Editing an antibody Fv against a Pseudomonas CSD domain-containing protein

The target, a CSD domain-containing protein from Pseudomonas: MSEAKVAKVKMFNTKLKAGFLDYEIDEDDVVLPSEAVGSLDLKNGDEVSFEVIKKGDKHHATNVKLK

The starting Fv: VH: QVQLVQSGAEVKKPGASVKVSCKASGFTFTEYLIHWVRQAPGQRLEWMGWIRAFDGETIYDAKFQGRVTITRDTSASTAYMELSSLRSEDTAVYYCARDNGVEPDNEVWGQGTLVTVSS VL: DIVMTQSPDSLAVSLGERATINCKSSQSLYDENFRKILLAWYQQKPGQPPKLLIYWASKRASGVPDRFSGSGSGTDFTLTISSLQAEDVAVYYCKQDNLKDTFGGGTKVEIK

Folding the sequences together gives this model.
């Protein structure tokens, strides 16, 4: 299990319910996928706790909770 | 490898329905929207609607509202588009495409499915 | 719903010359939450699905030659092919992807 991290929502696409977190790994922002958002009502600047998994060449947030 | 594979060509009579499948492989299906887009011979592209795979929410173009139903089966990683009350002007190639929305460069299209509506 | 108006309907350009295609939306395509312009350009050749060329108005998709560029903001957008090649003969579409997607009417590009 990866250790929990905290960051703000950087960009959010409301159609997809997905976006990016202001947390950089390997020069890329962590992806906030729609599965991790679920029913959360997120907007830019919201602070979330999350864990990171690697999917291909990208890093995705999991276990996302609004702080 | 990432791909969308659509069901085979269909020939239908006016008034019938058609259901086209779009099977995903090589990626996590629930992270994407699936769009349906059609193109009649020699005509422009027409967007029909999308489904959000993780919760099944749909949005349709007004032109198709009431005749189109987009569904998915997450256990089969497959999206479906059903068009009812077919008419000859529904003759077209029907495409599915995945859309991450936050990484547009990851867009992938199915091969297309020809649906022919003739009496 | 957002209306997309594409011009011209067809365009004949000599090899090596500049091709310019315009697209107009009925409202701004800038998404304030996502902080991107939700406008894309596609190339389509006969018998093939569309191929993404440009997204977010100006970002070139992977593998797309640098002779293709997109520009514009607000409601007015342009696709430019700086030096037309034979393989660029195709129909080009703009698309907005706010909540619902809308394609422009297409522009057929031919060799003069």
């Amino acid at each position: 299990m990866s250790e929990a991290k905290v960051a703000k929502v950087k960009m959010f696409n409301t159609k997809l319910k997905a976006g990016f977190l202001d947390y950089e790994i390997d020069e890329d922002d962590v992806v906030l996928p729609s599965e991790a958002v679920g029913s959360l009502d997120l907007k830019n600047g919201d602070e979330v706790s999350f864990e990171v998994i690697k999917k291909g060449d990208k890093h995705h947030a999991t276990n996302v909770k609004l702080k | 490898q990432v791909q969308l594979v659509q069901s085979g060509a269909e020939v239908k009579k006016p008034g019938a329905s058609v259901k086209v499948s779009c099977k995903a492989s090589g990626f996590t299906f629930t992270e994407y929207l699936i769009h349906w887009v059609r193109q009649a011979p020699g005509q422009r592209l027409e967007w029909m609607g999308w489904i959000r795979a993780f919760d099944g929410e749909t949005i349709y173009d007004a032109k198709f509202q009431g005749r189109v139903t987009i569904t998915r089966d997450t256990s089969a990683s497959t999206a479906y588009m059903e068009l009812s009350s077919l008419r000859s002007e529904d003759t077209a190639v029907y495409y599915c495409a995945r859309d991450n929305g936050v990484e547009p460069d990851n867009e992938v299209w199915g091969q297309g499915t020809l649906v022919t509506v003739s009496s | 719903d957002i209306v997309m108006t594409q011009s011209p309907d067809s365009l004949a350009v000599s090899l090596g010359e500049r091709a310019t295609i315009n697209c107009k939306s009925s409202q701004s395509l800038y998404d304030e939450n996502f902080r991107k312009i939700l406008l894309a350009w596609y190339q389509q050749k006969p018998g093939q699905p569309p191929k993404l060329l440009i997204y977010w108005a100006s970002k070139r998709a992977s593998g797309v030659p640098d002779r293709f560029s997109g520009s514009g903001s607000g409601t007015d957008f342009t696709l430019t092919i700086s030096s037309l090649q034979a393989e660029d003969v195709a129909v080009y579409y703009c698309k907005q992807d706010n909540l619902k997607d809308t394609f422009g009417g297409g522009t057929k590009v031919e060799i003069k």

Numbering runs sequentially along each chain rather than by an antibody scheme. Binder residues carry the prefix VH or VL, and residues without one belong to the target. All structures and binding outcomes here were computed, and none was measured at the bench.

The starting Fv sat over the target's T14–L16 loop and the strands on either side. VH L33 and VH W50 lay against K15, VL D101 formed a salt bridge with it, and the backbones of VL D97 and VL N98 made hydrogen bonds to it. VH V102 rested on A18, G19 and F20, while VL F34 covered M11, F12, N13 and F20. Toward the edges, VL N33 hydrogen-bonded to F12 and N44, and VH E31 paired with K55.

Round 1. VH L33D, VH W50E and VL K36V together had a strongly unfavorable predicted effect on binding. VH L33 had packed against K15 and L16, VH W50 against K15, and VL K36 had only grazed M11. The variant could not be placed reliably on the target. Acids might seem natural partners for a lysine, but these two replaced the nonpolar surface around it. That loss was a plausible cause, although the edits were not separated.

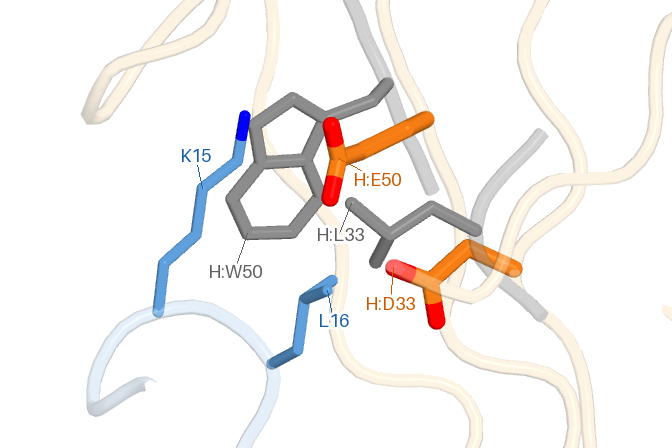
VH L33D and VH W50E beside target K15 and L16, with old side chains in gray, new ones in orange and target residues in blue. Only one of the repeated predictions is pictured each time, with dashes for its possible hydrogen bonds; the discussion ignores those that don't recur across predictions.

Round 2. Following VL L99D, the target was expected to be bound about as well as by the parent sequence, still the starting Fv. The leucine had just brushed K15. The aspartate found no lasting contact, and the backbone hydrogen bond from VL N98 to K15 disappeared. An extra acid near the lysine apparently offered nothing, and the edit was dropped.

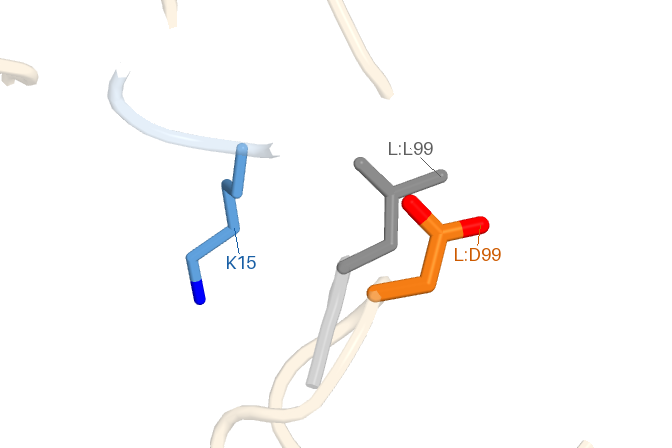
VL L99D near target K15.

Round 3. Our model estimated that VH E31H diminished binding. The glutamate had formed a salt bridge with K55 while sitting close to the like-charged E35, and with histidine no dependable pose emerged. A mostly neutral histidine would relieve the repulsion but give up the ion pair, so the attraction to K55 probably mattered more.

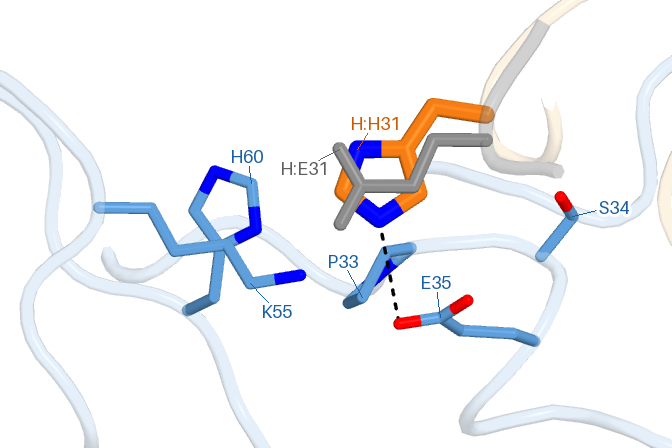
VH E31H with target S34, E35, K55 and H60 among the surrounding residues.

Round 4. According to the prediction, VH G101P made the Fv better at holding the target. Glycine had hardly reached N13 and L16, whereas the proline ring packed against both. Elsewhere, VL N33 gained a hydrogen bond to the N44 backbone, and VH T30 stopped packing on E35. Proline likely helped by filling space, and perhaps by stiffening CDR-H3. This variant became the parent sequence.

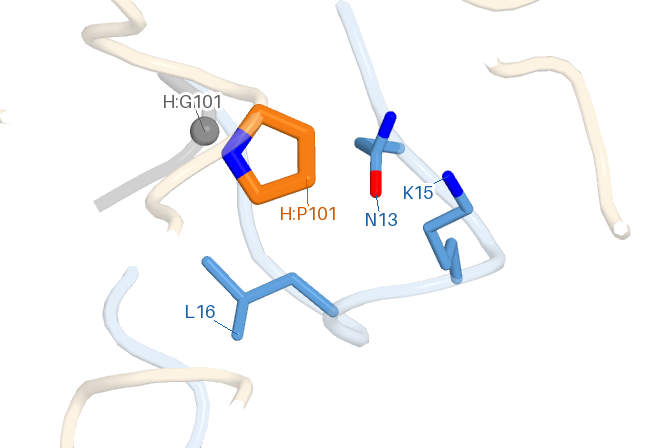
VH G101P beside target N13, K15 and L16.

Round 5. With VL N33E, modelled binding held steady. Both residues used their backbone to hydrogen-bond with F12 and N44, and both reached the N44 backbone with their side chain. Glutamate gave up asparagine's side-chain bond to the F12 backbone but packed against F12 and N44. The trade appeared even, and the parent sequence stayed as it was.

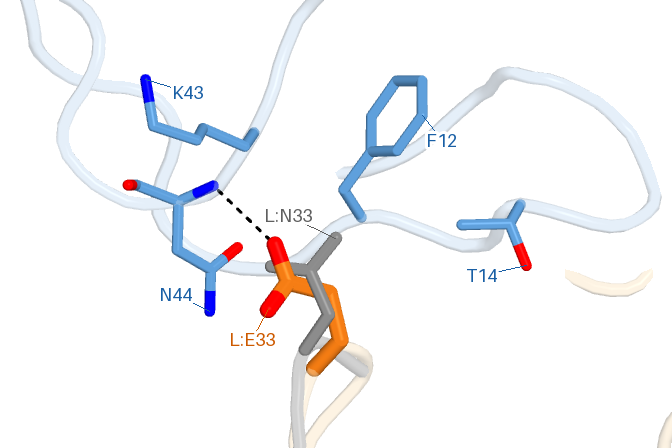
VL N33E among target F12, T14, K43 and N44.

Round 6. The variant combining VH V102I, VL N33E and VL N98L outperformed the parent sequence in predicted binding. Valine had been contacting A18 and F20, and the larger isoleucine covered G19 as well. VL E33 kept the backbone bonds to F12 and N44, while VL L98 lost the backbone bond to K15 and only skimmed it. Packing also appeared between VL F34 and F20, VL K36 and M11, and VL L99 and K15. Fuller nonpolar contact may explain the gain, but no single edit could be credited. All three were carried forward.

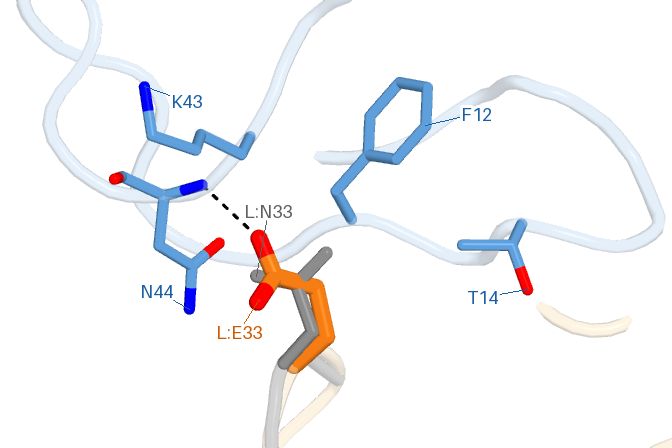
VL N33E, one of this round's edits, with target F12, T14, K43 and N44.

Round 7. The reversion VL E33N had essentially no computed effect on binding. Asparagine retained the backbone hydrogen bonds to F12 and N44 but lacked glutamate's side-chain contacts with N44. Those contacts therefore seemed dispensable, and the previous gain more likely came from VH V102I, VL N98L or both. The parent sequence kept VL E33.

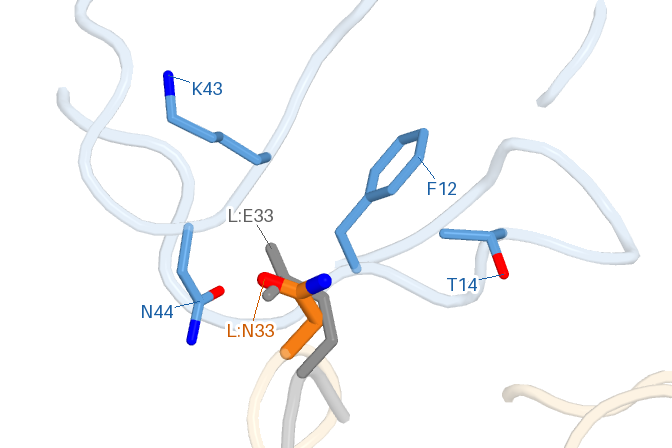
VL E33N beside target F12, T14, K43 and N44.

Round 8. After VH Y32M, predicted binding was on a par with that of the parent sequence. Tyrosine and methionine each made only glancing contact with L16, and VL L99 eased off K15. The position seemed too peripheral for this swap to matter, and tyrosine stayed.

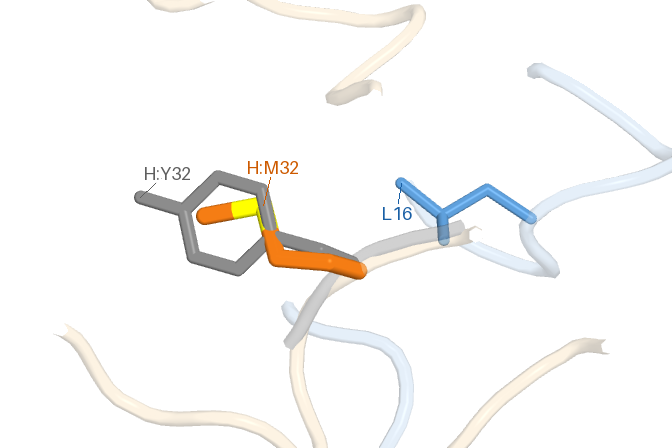
VH Y32M near target L16.

Round 9. We estimated that VH L33R, VL F34Y and VL L99D together sharply diminished binding. The original residues had packed on K15 and L16 (VH L33), on M11, F12, N13 and F20 (VL F34), and on K15 (VL L99). No reliable pose remained. VL L99D had been tolerated in an earlier background, which cast suspicion on the other two. Arginine would put a positive charge beside K15, and tyrosine would bring a hydroxyl to a largely nonpolar patch. Either could have been responsible.

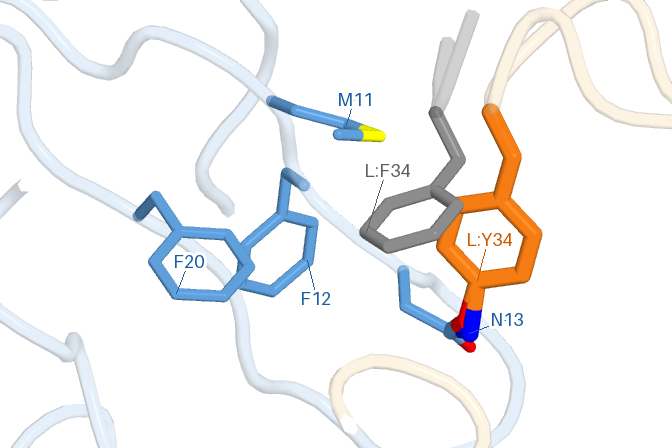
VL F34Y, one of this round's edits, against target M11, F12, N13 and F20.

Round 10. By the prediction, VL D97P left the Fv no better or worse at holding the target. The hydrogen bond to K15 came from the backbone, and proline preserved it, suggesting that the acidic side chain was not needed. VH T30 gained a hydrogen bond to E35, while VL L99 lost its packing on K15. The edit was not kept.

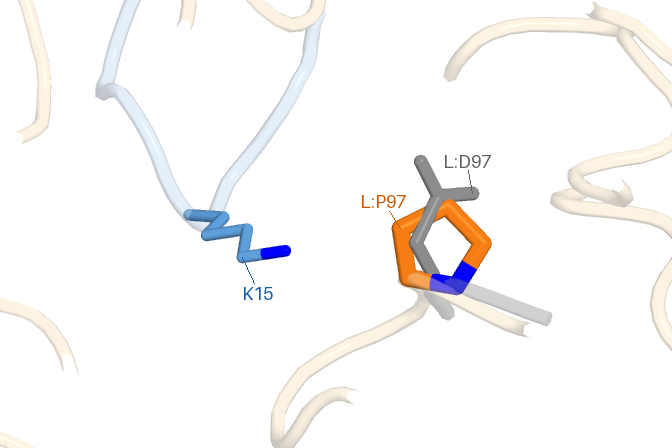
VL D97P next to target K15.

Round 11. With VH T30R, VH W50E and VL E33Y, computed binding weakened greatly. VH R30 stayed at the fringe, as threonine had, just grazing S34 and now E35. VH E50 traded tryptophan's packing on K15 for a salt bridge, and VL L99 also stopped packing there. VL Y33 kept its backbone bond to N44 but lost the one to F12, along with the side-chain contacts to N44. The new ion pair evidently did not make up for the losses. VH W50E had now appeared in two poor variants, though never alone.

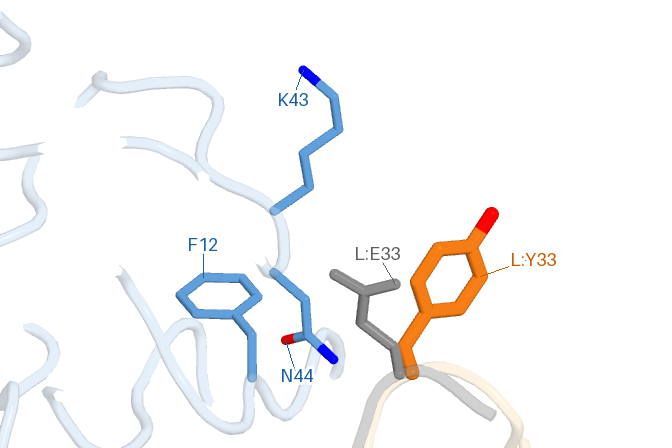
VL E33Y, one of this round's edits, near target F12, K43 and N44.

Round 12. The VL L99A variant paralleled the parent sequence in modelled binding. Leucine had packed on K15, and alanine scarcely reached it. As rounds 8 and 10 had also suggested, this contact seemed to contribute little. Leucine was retained.

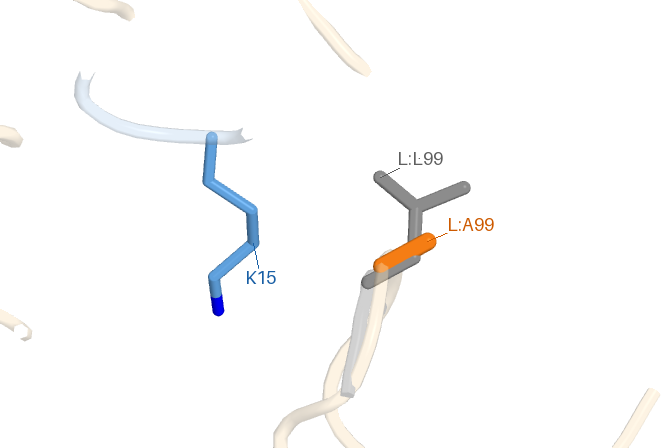
VL L99A beside target K15.

Round 13. The predicted effect of VL K36R on binding was negligible. Arginine packed on M11 just as lysine had, presumably because both offer a long aliphatic stem. The parent sequence was unchanged.

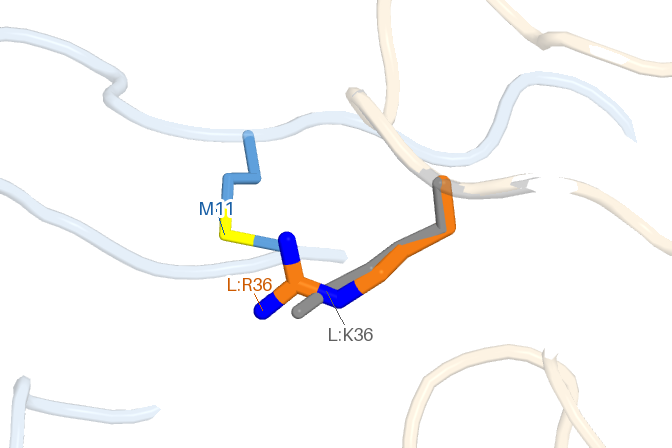
VL K36R against target M11.

Round 14. Following VH T30G, VH Y32F and VH I102R, the target was expected to be bound far less well than by the parent sequence. The first two positions kept their faint contacts with S34 and L16, respectively. VH R102 still covered A18, G19 and F20, and it added packing on L16 and a hydrogen bond to the G19 backbone. However, VL E33 lost its backbone bond to F12, and VL F34 lost its packing on F12 and F20. The long, charged arginine may have unseated CDR-L1, although it was not tested alone.

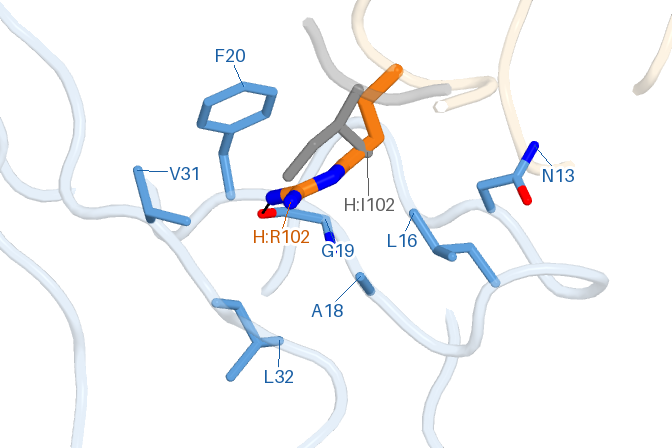
VH I102R, one of this round's edits, among target residues including L16, A18, G19 and F20.

Round 15. Our model estimated that VH E103F boosted binding. In the parent sequence, the glutamate had formed a salt bridge with K58. Phenylalanine gave that up and instead packed against F20, V31 and K58. Covering this nonpolar surface was probably worth more than an ion pair that competed with water. The edit was carried forward.

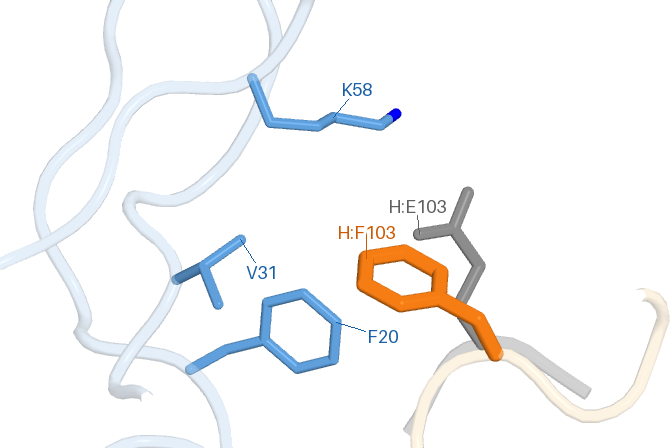
VH E103F beside target F20, V31 and K58.

Round 16. According to the prediction, VL E32Y made no real difference to the hold on the target. Neither glutamate nor tyrosine did more than brush N44, so the ring apparently had nothing to pack against. Glutamate stayed.

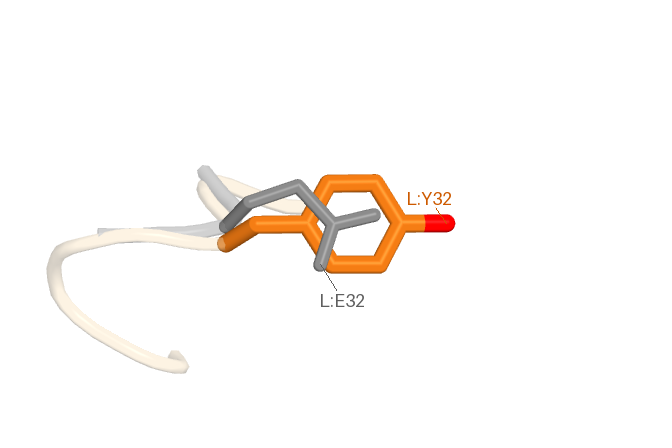
VL E32Y, with no target residue close enough to be drawn.

Round 17. With VL D97N, predicted binding remained about level. The backbone hydrogen bond to K15 survived removal of the charge, as it had with proline, again pointing to a main-chain role for this position. The edit was not adopted.

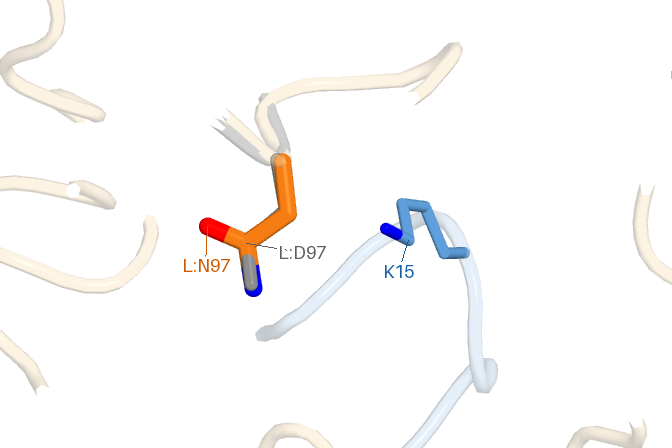
VL D97N next to target K15.

The best design was the one from round 15, carrying VH G101P, VH V102I, VH E103F, VL N33E and VL N98L. Its interface was modelled with confidence, and its predicted binding was far better than that of the starting Fv.

Its sequence: VH: QVQLVQSGAEVKKPGASVKVSCKASGFTFTEYLIHWVRQAPGQRLEWMGWIRAFDGETIYDAKFQGRVTITRDTSASTAYMELSSLRSEDTAVYYCARDNPIFPDNEVWGQGTLVTVSS VL: DIVMTQSPDSLAVSLGERATINCKSSQSLYDEEFRKILLAWYQQKPGQPPKLLIYWASKRASGVPDRFSGSGSGTDFTLTISSLQAEDVAVYYCKQDLLKDTFGGGTKVEIK

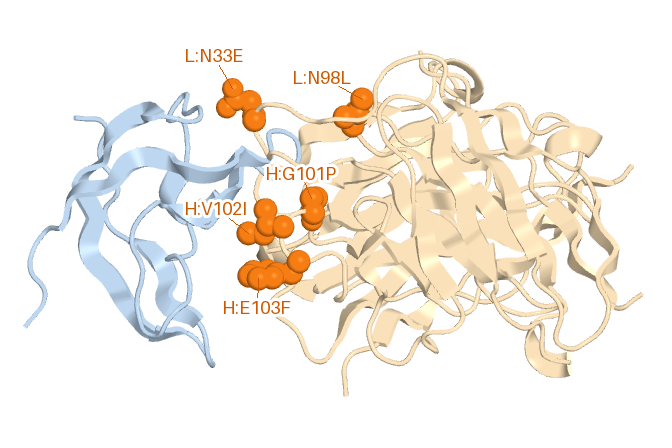
The whole final complex, with the target in pale blue, the binder in pale orange and side chains that differ from the start as orange spheres.

For this target, the predictions favored a nonpolar CDR-H3, with proline at VH 101 against N13 and L16, a branched aliphatic residue at VH 102 over A18, G19 and F20, and phenylalanine at VH 103 against F20, V31 and K58. The best designs kept VH L33 and VH W50 around K15, with VL D101 supplying the countercharge, and VL F34 over M11 to N13 and F20. An acid was preferred to histidine at VH 31, opposite K55. VL 33 and VL 97 appeared to work through their backbones, the former accepting asparagine or glutamate and the latter aspartate, asparagine or proline. VH 32, VL 32, VL 36 and VL 99 tolerated the single edits tried, without gain.

The predictions argued against putting charge into the packing positions VH 33, VH 50 and VH 102, and against disturbing the backbone pairing of CDR-L1 with F12, though both cautions rest on combined edits. Despite the many lysines at this site, they favored close nonpolar packing over added salt bridges.